The binder covered a mostly helical surface of an HxlR family transcriptional regulator. One side of this surface came from a helix near the start of the target chain and the residues that follow it, and the other from helices near the chain's end. Nonpolar side chains and small alanines and glycines lay there among charged residues.

Target sequence: MQSAAGPGVLADCPTRLAVDIISDKWAVLVLFGLRDEPLRHGQIVDLVGGVSRKVLTQTLRRLQRYGLVERHAHAPRQVEYGLTELGRTLVEPIEVLTDWAREHGAAVAAFQESAGT

The starting binder was a 68-residue minibinder that met this surface with two helices.

Starting sequence: SGKERRKTYEKKLDETAKKLKKAREEYEAVISSPDAGSAAGKKKAARLKKAILKYQLRILSLFIDYLN

Predicted structure:
């Protein structure tokens, strides 16, 4: 974790962990998608859209390892995933990012097109 | 082409943002109505909350995909 990059490496820093989480498309979408209620695996696939079941399983395992998502087994074949107290703290930052993307996404796209010529 | 990709993104973003705005307005109207506490009002509010979430997820997904 702390690597050969030297004393300035912030790999274990809480800020770096937050950036690593929000840089993963599927982690961000899953965290935000769980904001209102726990959901079953298939419900998350349907809500998020475009994610494979395999990738969602991998994403959920990662989020569980970070302590952001917890698995609730209510009965056989009735497994749901929900946000932990810690995971819920990321909902507002992600919503702010969503609002920023809504307001400024076209401007970002315009700059990217100009730079690509 | 880059221009076509940008135009497609902008169109999808605009369409989704308009749907989000409408869903938010409708949600506010429902929760402010005299019927907000009824079973029907609560059901409609829940449906609109889910729609709002879905549109927000789509906006995020479109943006992230465009950057890649």
């Amino acid at each position: 974790m702390q690597s050969a990059a030297g004393p300035g490496v912030l790999a274990d820093c809480p800020t770096r962990l937050a950036v690593d989480i929000i840089s993963d498309k599927w982690a961000v979408l899953v965290l935000f998608g769980l904001r209102d209620e726990p959901l079953r695996h298939g419900q998350i696939v349907d809500l998020v859209g475009g994610v494979s079941r395999k990738v969602l399983t991998q994403t959920l395992r990662r989020l569980q390892r970070y302590g952001l998502v917890e698995r609730h087994a209510h009965a056989p074949r009735q497994v749901e995933y929900g946000l932990t107290e810690l995971g819920r703290t990321l909902v507002e930052p992600i919503e702010v990012l969503t609002d920023w993307a809504r307001e400024h996404g076209a401007a970002v796209a315009a700059f990217q097109e100009s730079a690509g010529t | 082409s880059g221009k076509e990709r940008r135009k497609t993104y902008e169109k999808k973003l605009d369409e989704t943002a308009k749907k989000l705005k409408k869903a938010r307005e409708e949600y506010e109207a429902v929760i402010s109505s005299p019927d907000a506490g009824s079973a029907a009002g609560k059901k409609k509010a829940a449906r609109l909350k889910k729609a709002i979430l879905k549109y927000q997820l789509r906006i995020l997904s479109l943006f992230i995909d465009y950057l890649n």

All structures and binding outcomes here were computed, and none was measured. Each round made one or more substitutions in the template, meaning the best design so far, and was judged against it.

## Round 1: K3Y, K12Q and R24K

With K3Y, K12Q and R24K in its first helix, the binder was predicted to hold the target more firmly. Tyr3 still rested on the target's Glu113 but lacked the backbone hydrogen bond that Lys3 had made. Position 12 had no steady contact either way. Arg24 had formed a salt bridge with the target's Asp99 while lying near the like charge of its Arg102, whereas Lys24 only grazed Asp99. Relief of that repulsion may have helped, but no substitution was tested alone. All three entered the template.

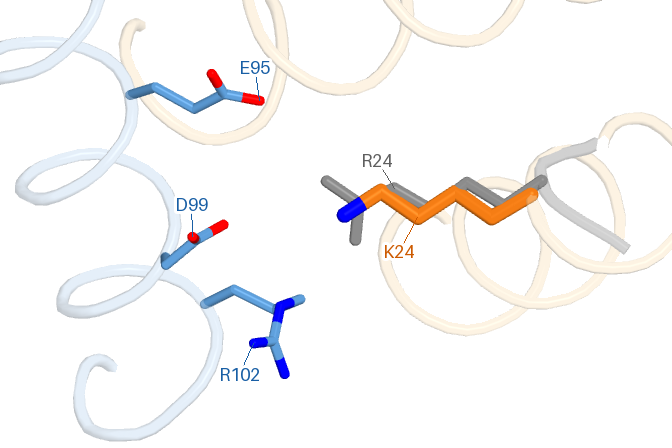
R24K beside the target's Glu95, Asp99 and Arg102, with the old side chain gray, the new one orange and target residues blue. Here and below, any dashes link polar atoms that lie close in one sampled model; a bond that most other predictions lack is treated as absent in the text.

## Round 2: L60M

L60M was a predicted regression from the template. In the binder's second helix, Leu60 had sat against the target's Leu29, Leu97 and Thr98. Methionine reached Val28, Phe32 and Ile94 but left Leu97, and the binder's Leu13, Gln56 and Ile59 each lost some packing. The longer, more flexible chain may have fitted this nonpolar site at its neighbors' expense. Leu60 stayed.

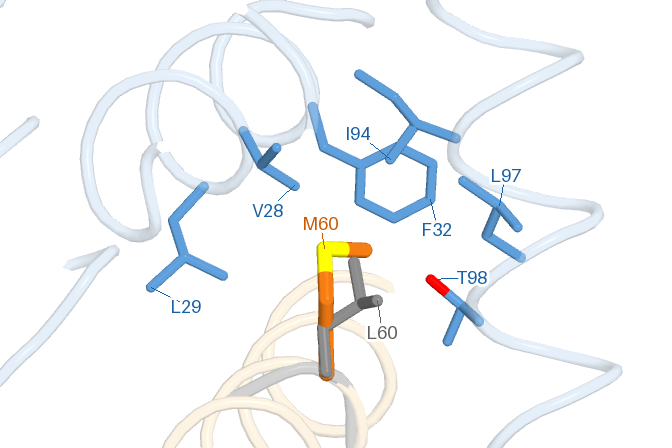
L60M among the target's Val28, Leu29, Phe32, Ile94, Leu97 and Thr98.

## Round 3: E10L, I59Y and Y66F

Following E10L, I59Y and Y66F, predicted affinity fell sharply. Leu10 touched the target's Ala109, where Glu10 had touched Ala106. Tyr59 kept isoleucine's contacts with Ala101 and Arg102 but lost Thr98, and Phe66 lay on Ala109 as tyrosine had. The binder's Arg6 also lost its packing on the target, and its Lys24 came near the target's positive Arg102. A bulky ring at 59 may have shifted the helices, though the substitutions could not be separated. None was kept.

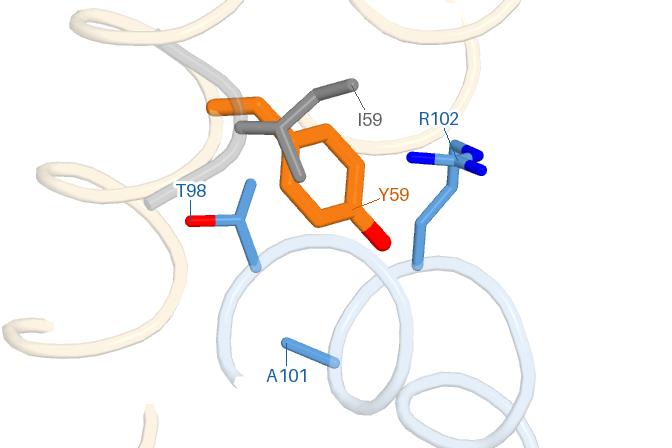
I59Y next to the target's Thr98, Ala101 and Arg102.

## Round 4: Y66L

Y66L, near the end of the second helix, strengthened binding in the model. Tyr66 had packed only against the target's Ala109. Leucine settled among Val108, Ala109 and Gln112, and its backbone hydrogen-bonded to Gln112. The compact side chain probably let the helix end sit closer, outweighing some packing lost by the binder's Leu13 and Leu60. Leu66 joined the template.

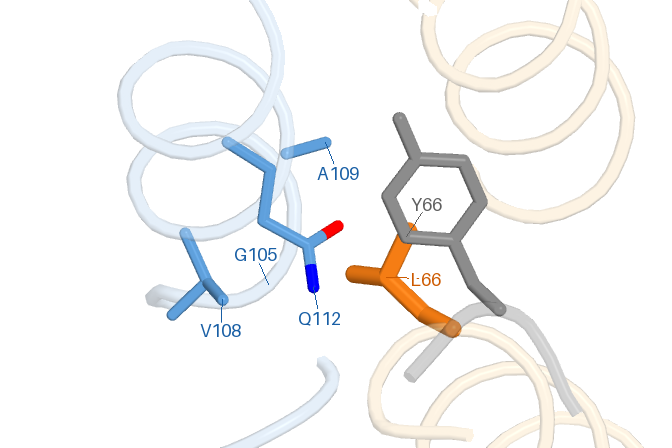
Y66L with the target's Gly105, Val108, Ala109 and Gln112.

## Round 5: I52A, L57I and I59A

The computed verdict on I52A, L57I and I59A was strongly destabilizing for binding. Ile52 had only brushed the target's Arg35, but Ile59 had covered Thr98 and Arg102, and neither alanine made steady contact. Ile57 kept leucine's contacts with the target's Leu29 and Leu47 and added Val48, while losing Phe32 and Gly33. Thinner packing along the second helix was a plausible cause, with no one substitution singled out. The template was unchanged.

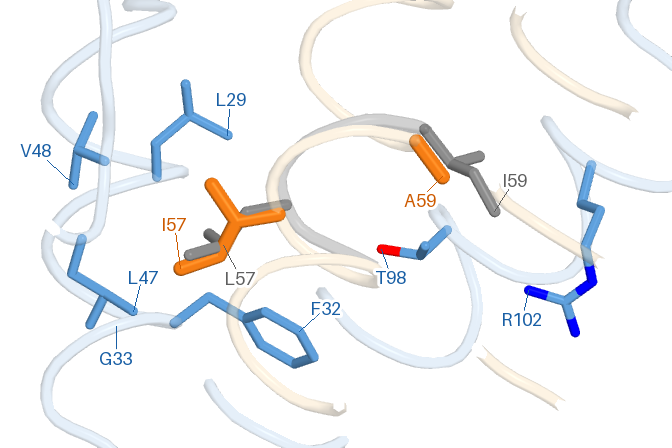
L57I and I59A facing the target's Leu29, Phe32, Gly33, Leu47, Val48, Thr98 and Arg102.

## Round 6: G2R

With G2R, the binder was expected to hold the target about as firmly as before. Gly2, at the start of the first helix, had scarcely reached the target's Glu113. Arginine lay against Glu113 and Gly116 but formed no salt bridge. Contacts this close to both chains' ends were probably too exposed to matter much, and Gly2 remained.

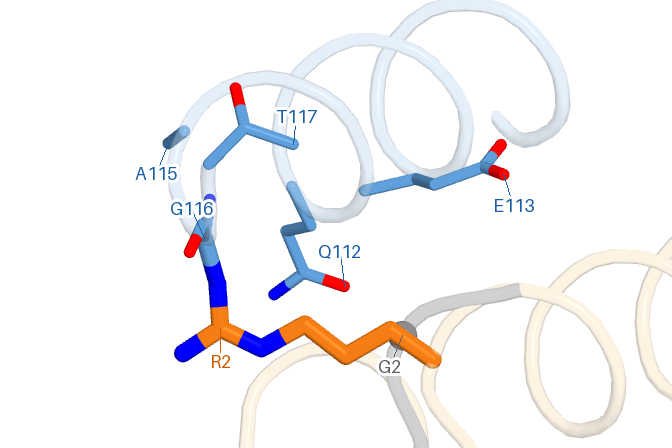
G2R near the target's Gln112, Glu113, Gly116 and Thr117.

## Round 7: E10K

E10K marked a step back from the template in the predictions. Glu10 had only skimmed the target's Ala106, while lysine packed on Ala109. The binder's Arg6 moved off the target's Ala109 and Ala110 and onto Gln112. Glutamate one helical turn from Arg6 could have steadied it through opposite charge, although that was only an inference. Glu10 was retained.

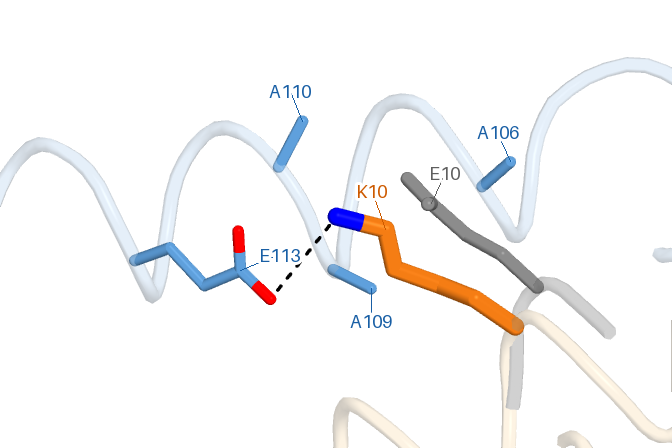
E10K beside the target's Ala106, Ala109, Ala110 and Glu113.

## Round 8: G2P

Predicted affinity was roughly maintained after G2P. Proline rested on the target's Glu113, which glycine had hardly touched. The first turn of a helix often accommodates proline, and the similar outcome with arginine suggested that position 2 mattered little to binding. The template kept glycine.

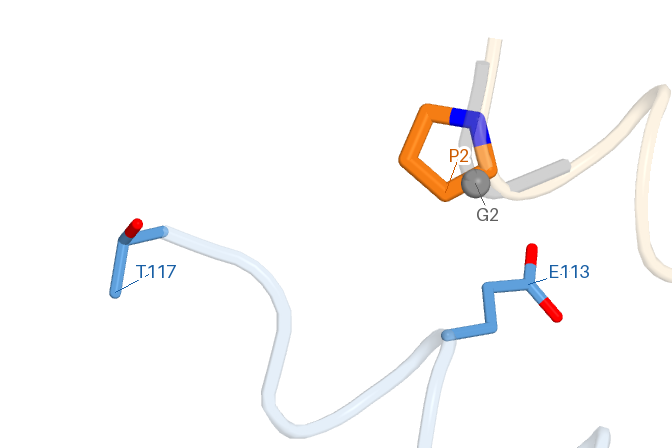
G2P alongside the target's Glu113 and Thr117.

## Round 9: E10D, L53Y and L57A

E10D, L53Y and L57A together greatly weakened modelled binding. Asp10, like glutamate, made only glancing contact. Tyr53 kept leucine's packing on the target's Phe32, Gly33, Arg35 and Leu47 and added a hydrogen bond to the backbone of Leu29. Ala57 merely grazed Leu29, giving up leucine's contacts with Phe32, Gly33 and Leu47. The binder's Gln56 also lost its hydrogen bond to the target's Glu95. A gap at 57 was a likely contributor, but the shares were unresolved, and all three were dropped.

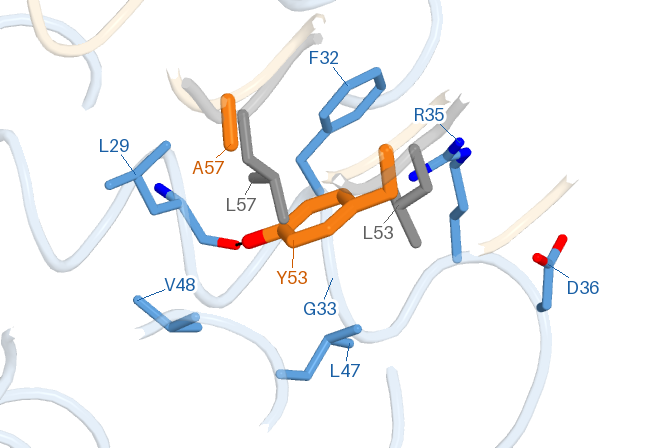
L53Y and L57A against the target's Leu29, Phe32, Gly33, Arg35 and Leu47.

## Round 10: L53W

L53W was computed to be highly destabilizing for binding. Leu53 had nestled among the target's Phe32, Gly33, Arg35 and Leu47, but tryptophan contacted only the loop residues Arg35 and Asp36. Hydrogen bonds from the binder's Lys54 to the target's Asp46 backbone, and from its Gln56 to the target's Glu95, disappeared. The double ring appeared too large for a recess that had admitted leucine and tyrosine. Leu53 stayed.

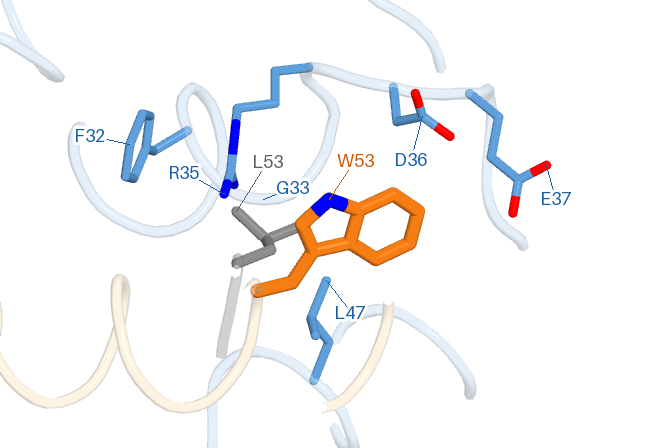
L53W with the target's Phe32, Gly33, Arg35, Asp36 and Leu47.

## Round 11: S1A, Y9L and L67Y

With S1A, Y9L and L67Y, the binder was predicted to hold the target far less firmly. Position 1 made no steady contact with either residue. Tyr9 had covered the target's Gly105 and Ala109, and leucine engaged neither. Tyr67 packed on the target's Val108 and Gln112, which Leu67 had only brushed, while the binder's Leu66 lost its Val108 contact and its hydrogen bond. Losing the ring at 9 or crowding Leu66 could each have been responsible. None was carried forward.

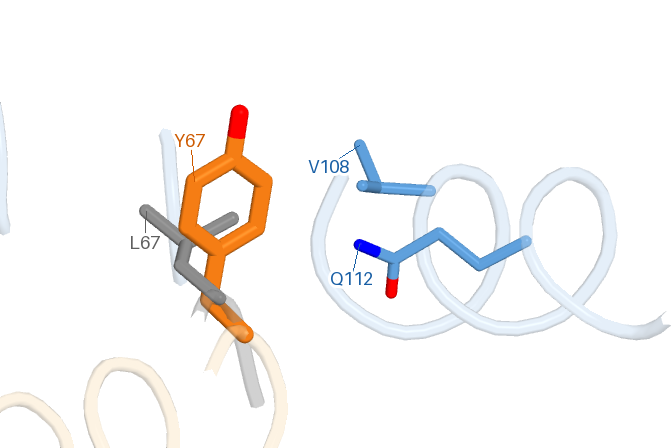
L67Y near the target's Val108 and Gln112.

## Round 12: I64Y

I64Y was a predicted improvement on the template. In the second helix, Ile64 had packed only on the target's Lys25. Tyrosine kept that contact, extended to Val28 and Leu97, and hydrogen-bonded to the backbone of Ile22. The binder's Leu60 regained the target's Leu97, while its Ser61 came off Leu29. The site seemed to offer both room for a ring and a partner for its hydroxyl. Tyr64 became part of the template.

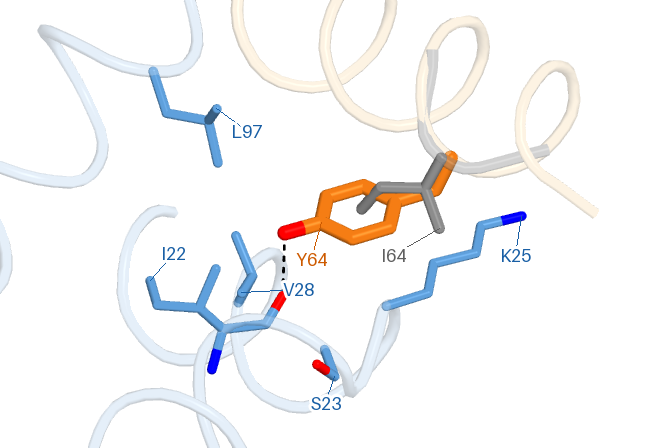
I64Y among the target's Ile22, Ser23, Lys25, Val28 and Leu97.

## Round 13: F63L

Computed affinity dropped steeply following F63L. Phe63, in the second helix, had lain across the target's Trp100, Ala101, Gly105 and Val108. Leucine touched only Leu97 and Ala101, and the binder's Tyr9 lost contact with the target's Ala109. Small residues such as alanine and glycine leave a flat patch on a helix, which the phenyl ring probably covered better. Phe63 was kept.

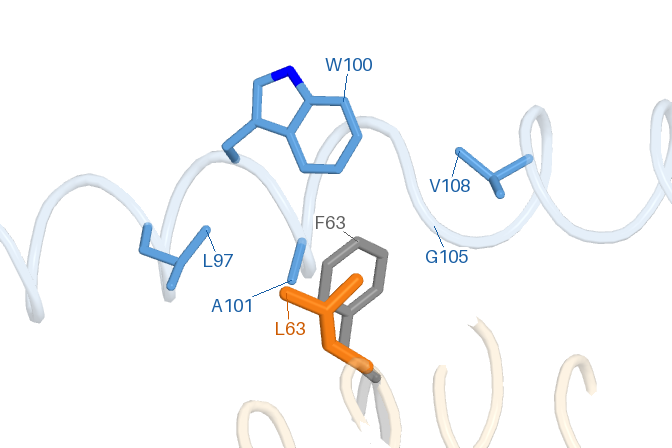
F63L against the target's Leu97, Trp100, Ala101, Gly105 and Val108.

## Round 14: F63Y

F63Y weakened predicted binding by a wide margin. Tyrosine hydrogen-bonded to the backbone of the target's Ala101 and Arg102 and packed on both, but left Trp100, Gly105 and Val108. The binder's Tyr3 and Arg6 lost packing too. The hydroxyl seemed to draw the ring out of position, so this site apparently required a fully nonpolar ring. Phe63 again remained.

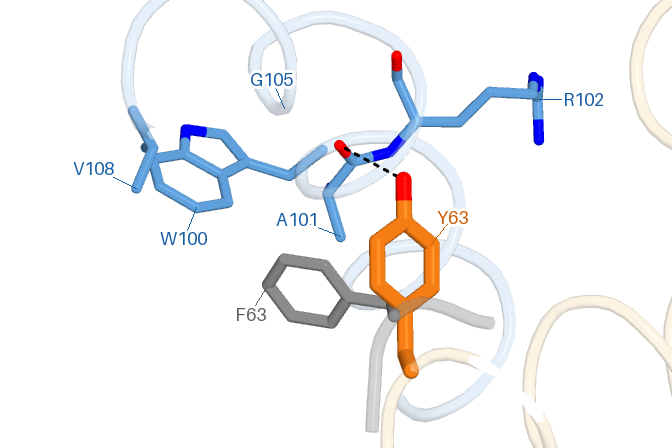
F63Y beside the target's Trp100, Ala101, Arg102, Gly105 and Val108.

## Round 15: E10A

The model judged E10A destabilizing for binding. Alanine grazed the target's Ala109 in place of glutamate's light touch on Ala106, and the binder's Tyr9 slipped off Ala109. These small changes did not explain the result well. Since lysine had also fared worse, Glu10 may have acted through its charge or by positioning its neighbors. It stayed in the template.

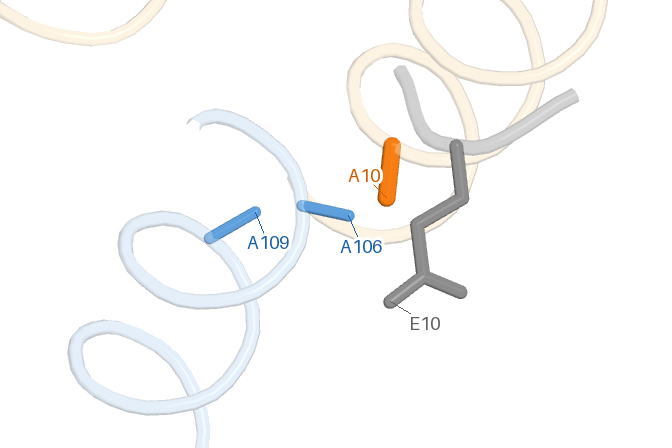
E10A near the target's Ala106 and Ala109.

## Round 16: K54V

With K54V, the binder's predicted hold on the target was about the same. Lys54, in the second helix, had hydrogen-bonded to the backbone of the target's Asp46 and Leu47, whereas valine only brushed Leu47. Such bonds may add little where water can take their place. Lys54 was left in place.

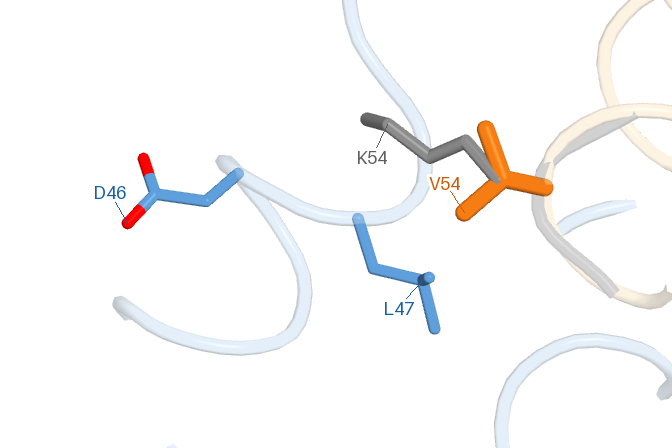
K54V next to the target's Asp46 and Leu47.

## Round 17: L57V

L57V fell behind the template in modelled binding. Leu57 had packed against the target's Leu29, Phe32, Gly33 and Leu47. Valine made only faint contact with these and with Val48, probably because it was too short to fill the space. This agreed with the isoleucine and alanine variants, which had also lost packing there, though alongside other substitutions. Leu57 was retained.

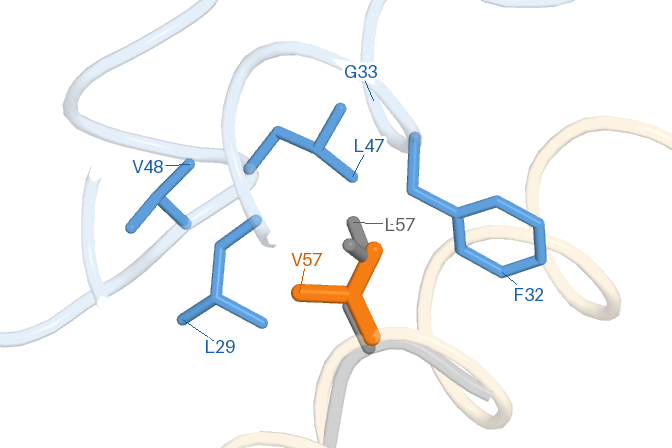
L57V facing the target's Leu29, Phe32, Gly33, Leu47 and Val48.

## What the target wanted

The best design was the template from round 12, carrying K3Y, K12Q, R24K, I64Y and Y66L. It was predicted to bind far better than the starting design, with a confidently modelled interface.

Final sequence: SGYERRKTYEKQLDETAKKLKKAKEEYEAVISSPDAGSAAGKKKAARLKKAILKYQLRILSLFYDLLN

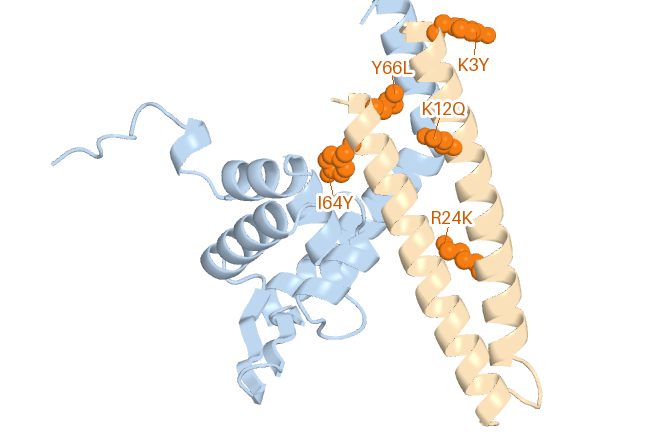
The final complex, with the target pale blue, the binder pale orange and side chains that differ from the start shown as orange spheres.

The predictions favored a closely fitted nonpolar face on the binder's second helix. Leucines at 53, 57 and 60 covered the region around the target's Leu29, Phe32, Leu47 and Leu97. Phenylalanine suited position 63, over the target's Trp100, Ala101 and Gly105. Position 64 did better with a tyrosine able to reach the target's backbone, and position 66 with a compact leucine.

Around this core, the binder's Gln56 hydrogen-bonded to the target's Arg35 and Glu95, while its Arg6 and Asp65 paired with the target's Glu113 and Lys25, though none of these was varied. Glutamate was preferred at binder position 10. Tyr9 and Ile59 looked worth keeping, but had been changed only in combinations. Positions 2 and 54 tolerated the replacements tried.

The predictions argued against tryptophan at 53, a shorter chain at 57, methionine at 60, leucine or tyrosine at 63, and lysine or alanine at 10. New contacts and hydrogen bonds were not enough in themselves, and were favored where the core packing stayed largely intact.